# Antibody Fv designs against Mycoplasma ribosome-binding factor A

Target, Mycoplasma ribosome-binding factor A: MSTVTHQKKEKMFLRAVSQIISEEIKNVNVSYSTVTDVKLSRDGSHLNVYLTFESSKERSLESLQKARGFIRTQLSKRVSLRKVPEIHLKHDSSMETGKRIDEILENIKNNEK

Starting Fv, numbered sequentially along each chain: VH: EVQLQESGPSLVKPSQTLSLTCSVTGDSITKMSWSWIRKFPGNKLEYMGYISYSGYTSYHPSLKSRISITRDTSKNQHYLQLSSVTTEDTATYYCANRVLGYWGEGTLVTVSA VL: DIVLTQSPATLSVTPGDSVSLSCRASQSILFKLHWYQQKSHESPRLLIKYADESLSGIPSRFSGSGSGTDFTLSINSVETEDFGMYFCQQSFSFPETFGGGTKLEIK

Modelled complex:
Amino acid sequence: MSTVTHQKKEKMFLRAVSQIISEEIKNVNVSYSTVTDVKLSRDGSHLNVYLTFESSKERSLESLQKARGFIRTQLSKRVSLRKVPEIHLKHDSSMETGKRIDEILENIKNNEK
Amino acid sequence: EVQLQESGPSLVKPSQTLSLTCSVTGDSITKMSWSWIRKFPGNKLEYMGYISYSGYTSYHPSLKSRISITRDTSKNQHYLQLSSVTTEDTATYYCANRVLGYWGEGTLVTVSA
Amino acid sequence: DIVLTQSPATLSVTPGDSVSLSCRASQSILFKLHWYQQKSHESPRLLIKYADESLSGIPSRFSGSGSGTDFTLSINSVETEDFGMYFCQQSFSFPETFGGGTKLEIK
Repeated sequence: MSTVTHQKKEKMFLRAVSQIISEEIKNVNVSYSTVTDVKLSRDGSHLNVYLTFESSKERSLESLQKARGFIRTQLSKRVSLRKVPEIHLKHDSSMETGKRIDEILENIKNNEK
Repeated sequence: EVQLQESGPSLVKPSQTLSLTCSVTGDSITKMSWSWIRKFPGNKLEYMGYISYSGYTSYHPSLKSRISITRDTSKNQHYLQLSSVTTEDTATYYCANRVLGYWGEGTLVTVSA
Repeated sequence: DIVLTQSPATLSVTPGDSVSLSCRASQSILFKLHWYQQKSHESPRLLIKYADESLSGIPSRFSGSGSGTDFTLSINSVETEDFGMYFCQQSFSFPETFGGGTKLEIK
């Protein structure tokens, strides 16, 4: 599978998971949250989802873990793939969200060659 | 199908508490998170805060000491209270859903002696 | 707070013209930029979500593009009902913020 195709899948998952977490999750006690990045494994079977939270990050992440199954189910409805990856929710541990975003943009530029 | 309507006084005196109600029809407020936004004279929009369907609130830092967003699920309403108002709080106040796809009609509140 | 700078402040056009409205973010917000229209005496209406996603019921002449810090709302062949205010809004970081708006007016 080409690097461009893998990155297109990651972009698709980033959009889908962002919308699911923003619009569809309920009955979970979390602060305002934002998906900042995703990383798809090389074989496409695992998706790391990186998030930031307005407050209470440890409690919010722990609460959100209870919704992994729901997120995977909603993801399967939004994407046309035979196999939907397992979802792994992680706090974005980068100290600088801007640095994380810059790294993403640089990877895009490197793949355009 | 989902409709929102703001209600409350159109004139509030300085130092008093501004209290507004958002009435929702067409669906239950427990299925969504809700936001309050205001538009100042001169077309400046400010996101004030939100309440999740689990009752978690997040407030704009500049308002945190004066703002309260609450709800009453039996009346299908959510509420904004803003204490210690000044003339700088004169604005049109809107309620909306979390992703700002549904907006109320807005209500102009003037703060004047 | 993330600052969104919209330009131009005012855009005067004749119906039938095609236009582009700019929104620039003070830091990267990925694709989490949304466009709203607000006509006189109306509430804001969501036109484009997540930089480029169209919504049901929005005319196809509206389209969005961009990512990171630079975003564009394009209107192909402006119609008389399109005149009004246009705002961008980010949902990347709390508090969510809006741009200062672009007024689209008849020439």

Nothing was measured in the laboratory, and all structures and outcomes below were computed.

## Contacts with the target helix and strand

The first design, VH S58T with VL F31Y, was predicted to bind far less well than the starting Fv, the initial reference. VH S58 in CDR-H2 had hydrogen-bonded to target E54, and VL F31 in CDR-L1 had rested against target helix residues L14, R15 and S18. The variant could not be placed reliably on the target, so its contacts were unknown and neither mutation could be singled out.

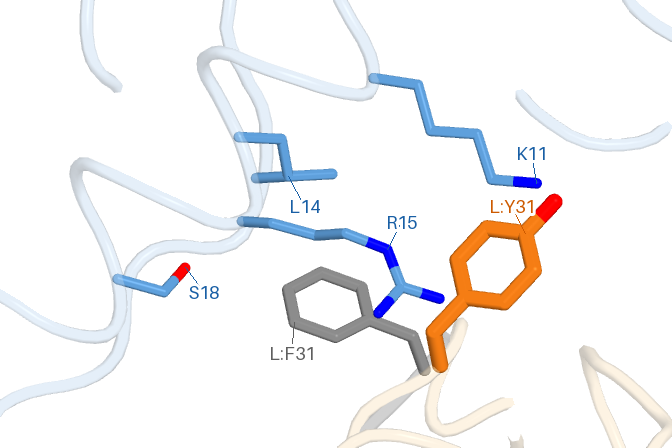
VL F31Y laid onto the reference pose near target K11, L14, R15 and S18, with the old side chain in gray, the new one in orange and target residues in blue. Throughout, dashed lines are the polar contacts of just the one model drawn; the discussion ignores those that don't recur across predictions.

Combining VH V99Y with VL Y50T sharply lowered the predicted affinity. VH V99 in CDR-H3 had touched target E23, while VL Y50 in CDR-L2 had lain against target Q19 and hydrogen-bonded through its backbone to target R15. No dependable pose emerged. Crowding at VH 99 or loss of the ring at VL 50 could each have contributed.

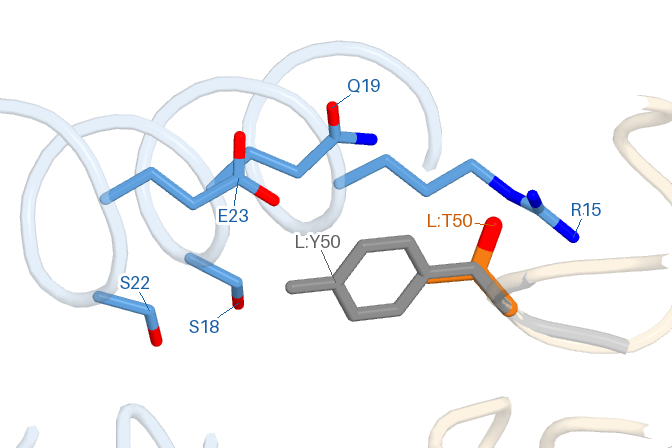
VL Y50T laid onto the reference pose near target R15, S18, Q19, S22 and E23.

The design carrying VH Y50F and VL D52E was a much worse predicted binder than the reference. VH F50 in CDR-H2 still contacted target Y32, and VL E52 in CDR-L2 kept the salt bridge to target R15 while also packing against it. Elsewhere, VL Y50 gained a hydrogen bond to target S22, and framework residue VH K64 lost its salt bridge to target E54. These modest shifts did not explain so large a drop.

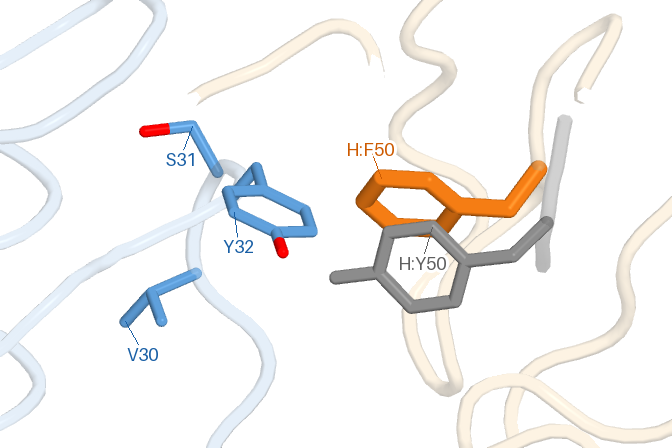
VH Y50F beside target V30, S31 and Y32.

Relative to the reference, VL K32F weakened the predicted interaction. This CDR-L1 lysine had lain against target T34 and hydrogen-bonded to the backbone of target V35 in the strand. Phenylalanine contacted target S18 and T34 but had no polar group to offer that backbone, suggesting that the added packing did not make up for the lost bond.

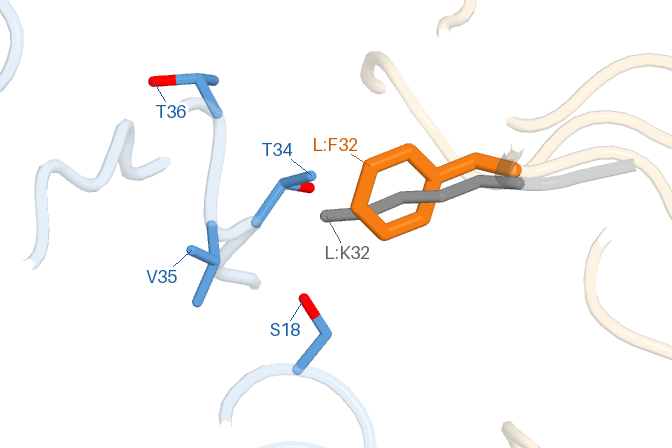
VL K32F among target S18, T34, V35 and T36.

VL E53T roughly tied with the reference on predicted affinity. The CDR-L2 glutamate had formed a salt bridge with target R15 and a hydrogen bond with target Q19, whereas threonine only hydrogen-bonded to R15. The salt bridge from VH K64 to target E54 also disappeared. Both ion pairs therefore seemed dispensable, perhaps in part because VL D52 still paired with R15. The starting Fv remained the reference.

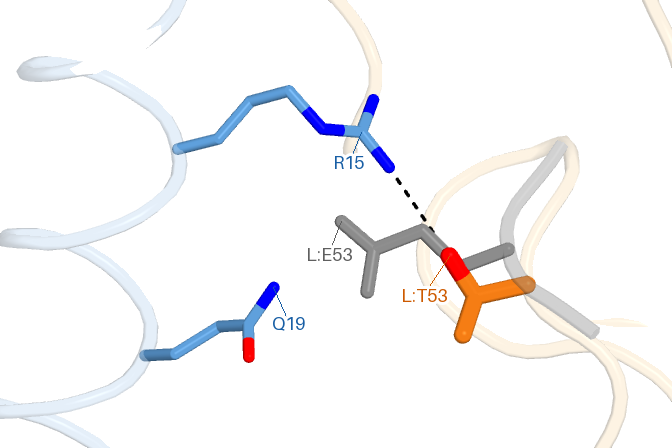
VL E53T beside target R15 and Q19.

## CDR-H2 and CDR-L1 at the target loop and strand

With VH Y53S/Y56Q in place, the Fv was predicted to outperform the reference. In CDR-H2, VH Y53 had packed against target I25 and K26 and hydrogen-bonded to their backbone, while VH Y56 had covered target V30 and S31. The new serine only grazed target K26, N27 and V28. The glutamine hydrogen-bonded to target N29 and contacted N29 and V30, and VL L30 lost contact with target T36.

Smaller polar side chains may have suited this largely polar loop better than the aromatic rings did, although the contacts alone did not account for the gain. Neither mutation was tested alone, and both were carried into the new reference.

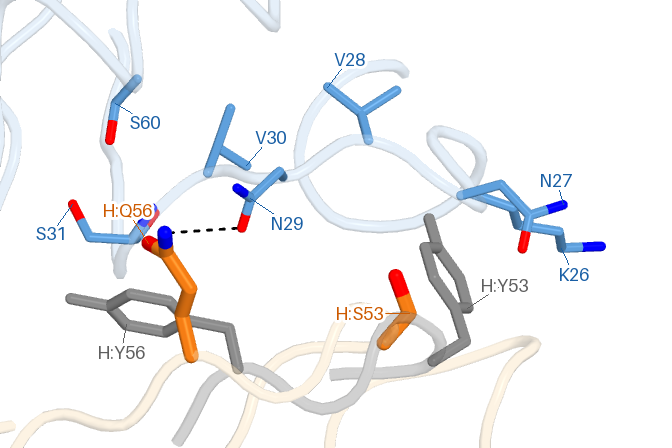
VH Y53S/Y56Q with target K26, N27, V28, N29, V30, S31 and S60.

VL K32Y raised the predicted affinity. In the updated reference, the lysine had hydrogen-bonded to target S18, T34 and the V35 backbone. Tyrosine kept the bonds to S18 and V35 and laid its ring against S18 and T34. VL L30 regained target T36, although VH Q56 stopped packing against target V30, and target E54 lost its packing with VH S58 and its salt bridge with VH K64.

Phenylalanine had offered similar packing in the earlier background but had lowered predicted affinity. The hydroxyl was thus the likely difference, allowing one side chain to span helix and strand while hydrogen-bonding to both. This design became the reference.

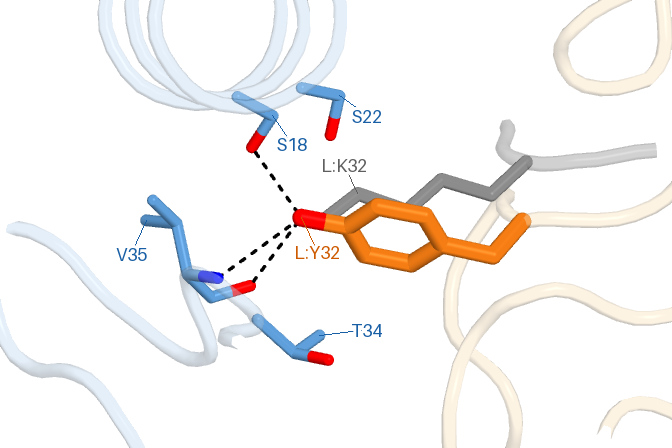
VL K32Y among target S18, S22, T34 and V35.

## Contacts around target K26, Y32 and the helix

The design with VH K31E and VL S91E was expected to bind far more weakly than the reference. VH K31 in CDR-H1 had touched target K26, and the backbone of VL S91 in CDR-L3 had hydrogen-bonded to target Y32. The modelled complex was too uncertain to assign new contacts. A longer, charged side chain may have fitted poorly near target Y32, but its effect could not be separated from the charge reversal in VH.

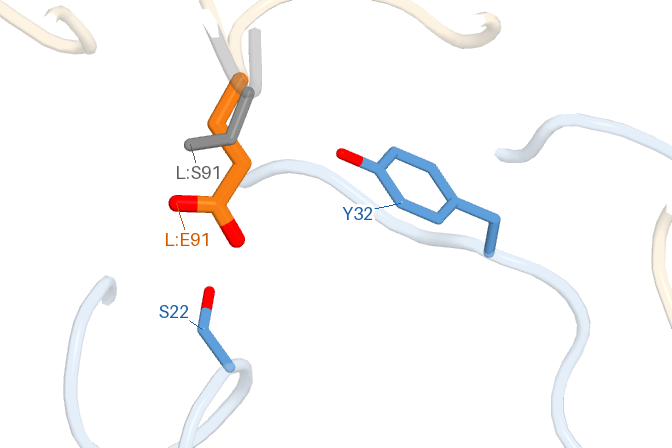
VL S91E laid onto the reference pose near target S22 and Y32.

VH K31S/V99I made the predicted interaction neither appreciably stronger nor weaker. Serine still touched target K26, and isoleucine contacted target E23 as valine had. With the same partners retained, both substitutions appeared to be tolerated, but the pair was not carried forward.

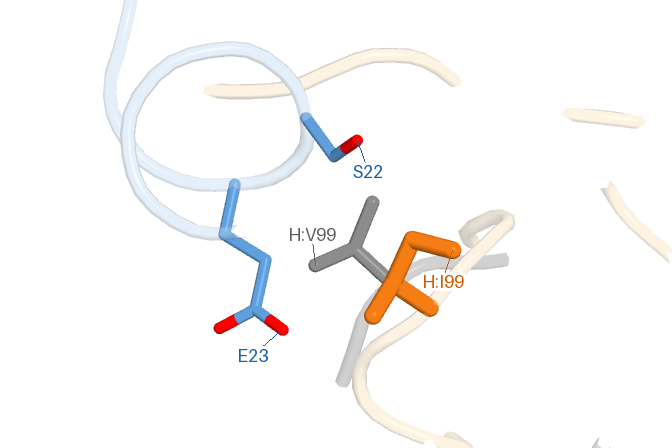
VH V99I beside target S22 and E23.

VL F31H/K49R lost heavily to the reference on predicted affinity. VL F31 had covered target L14, R15 and S18, and framework residue VL K49 had formed a salt bridge with target E23. The variant had no trustworthy pose. Histidine may have been too polar for this helix patch, or arginine may have kept the charge with an unsuitable geometry.

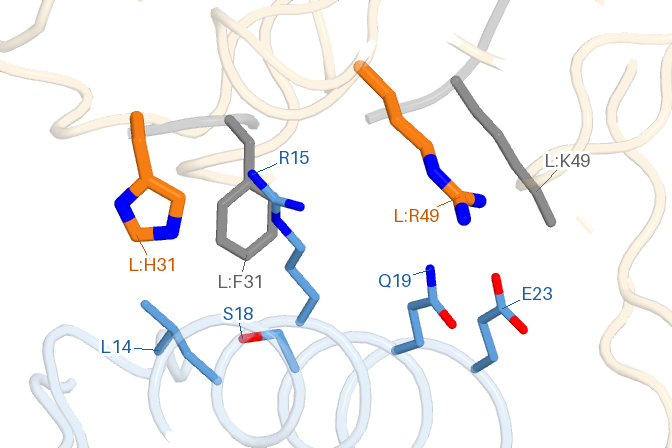
VL F31H/K49R with target L14, R15, S18, Q19 and E23.

Introducing VH V99A and VL F31L left the reference as the better predicted binder. Alanine still reached target E23, while leucine kept target L14 and R15 but exchanged S18 for K11. VL Y32 gained contact with target L14, and VL Y50 packed against target R15. VL K49 traded its salt bridge to target E23 for a hydrogen bond to Q19.

All three designs that replaced VL F31 had lower predicted affinity, consistent with a preference for phenylalanine on the helix. Each, however, also carried a second mutation.

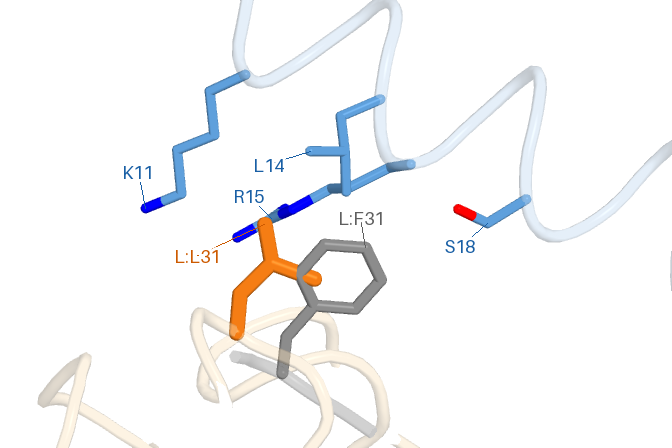
VL F31L beside target K11, L14, R15 and S18.

Pairing VH Y50W with VL Y50L greatly lowered the predicted affinity. VH Y50 had packed against target Y32 and, in this reference, hydrogen-bonded to its backbone. Tryptophan contacted target S31 and Y32 without that bond. In VL, leucine preserved the contacts with target R15 and Q19 but lost the tyrosine's hydrogen bond to target E23. Removing the two hydroxyls was a plausible cause, though their shares were unknown.

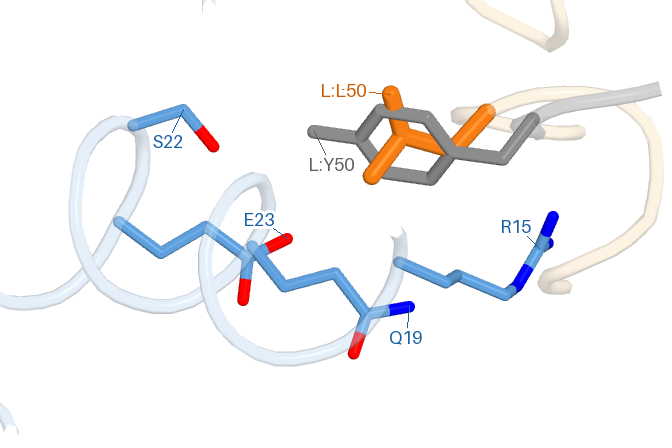
VL Y50L beside target R15, Q19, S22 and E23.

## CDR-L3 and other loops facing the target

The design with VH K31S and VL E96L was a better predicted binder than the reference. VH S31 only brushed target K26, against which the lysine had packed. In CDR-L3, VL E96 had both contacted and hydrogen-bonded to target Y32, and leucine kept only the packing.

A nonpolar neighbor may have suited that ring better, since shielding a carboxylate from water can cost more than a hydrogen bond repays. VH K31S had earlier been part of a neutral pair, which pointed toward VL E96L without isolating it. Both mutations entered the reference.

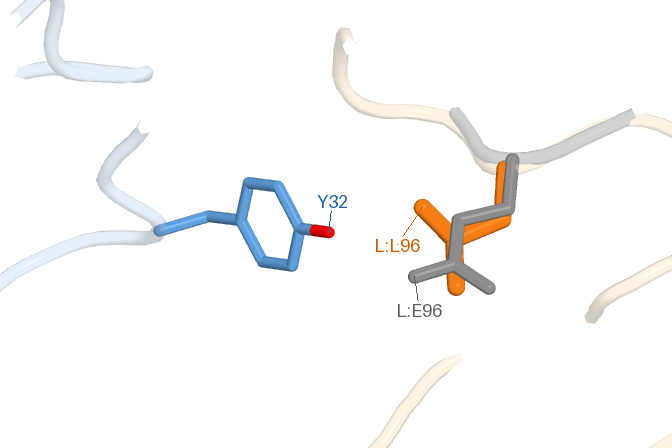
VL E96L beside target Y32.

VH Q56H left the predicted strength of the interaction about the same. The glutamine, by now hydrogen-bonded to the backbone of target V30, gave way to a histidine that bonded to target N29 and contacted V30 and S31. VH S54 also gained a bond to the backbone of target V28. The loop apparently accepted either polar arrangement, and glutamine was retained.

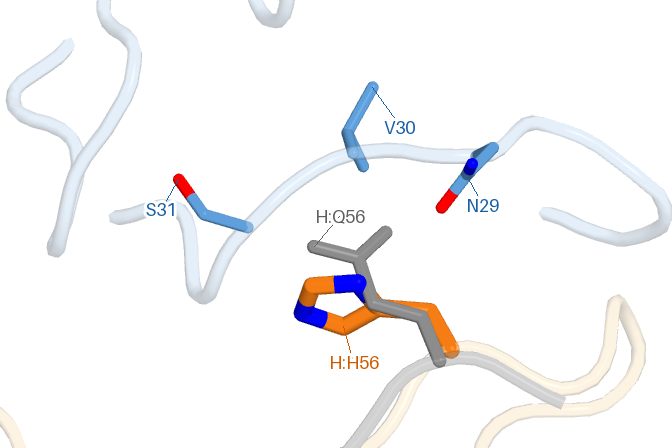
VH Q56H beside target N29, V30 and S31.

VL Y50L/S93D fell far behind the reference on predicted affinity. VL Y50 had engaged target R15, Q19 and E23, whereas VL S93 in CDR-L3 had made no persistent target contact. The variant's placement was too uncertain to interpret. Every design lacking VL Y50 had dropped steeply, which implicated the tyrosine, although it was never replaced alone.

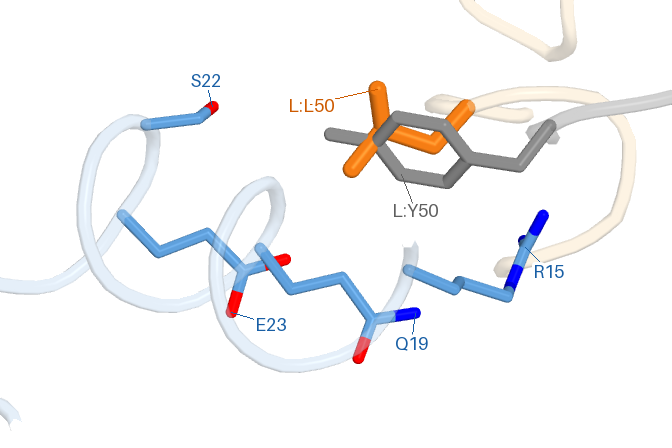
VL Y50L with target R15, Q19, S22 and E23.

## The resulting interface

The best design carried VH K31S/Y53S/Y56Q and VL K32Y/E96L. It had a confidently modelled interface and was predicted to bind far better than the starting Fv.

Final Fv: VH: EVQLQESGPSLVKPSQTLSLTCSVTGDSITSMSWSWIRKFPGNKLEYMGYISSSGQTSYHPSLKSRISITRDTSKNQHYLQLSSVTTEDTATYYCANRVLGYWGEGTLVTVSA VL: DIVLTQSPATLSVTPGDSVSLSCRASQSILFYLHWYQQKSHESPRLLIKYADESLSGIPSRFSGSGSGTDFTLSINSVETEDFGMYFCQQSFSFPLTFGGGTKLEIK

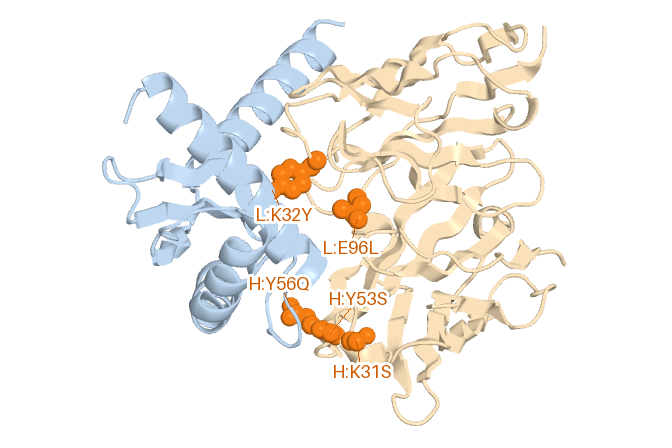
The whole final complex, with the target in pale blue, the Fv in pale orange and side chains that differ from the start as orange spheres.

Along the target helix and strand, the predictions favored aromatic VL residues. The clearest case was tyrosine at VL 32, combining ring packing with hydrogen bonds to target S18 and the V35 backbone. Paired mutations also supported keeping VL F31 over target L14, R15 and S18, and VL Y50 at target Q19 and E23. VL D52 and K49 supplied charges complementary to target R15 and E23, while VL 53 tolerated a neutral threonine.

Around target Y32, the favored arrangement was leucine at VL 96 and tyrosine at VH 50, supported by VH R98 and VL F94. The target loop from K26 to S31 appeared to suit smaller polar residues, with serine at VH 53 and glutamine or histidine at VH 56. Valine or isoleucine served at VH 99.

The predictions argued against a ring without a hydroxyl at VL 32. Less conclusively, because these mutations came in pairs, they also disfavored replacing VL F31 or either Y50, enlarging VH 99 to tyrosine, and introducing acidic residues at VL 91 or 93.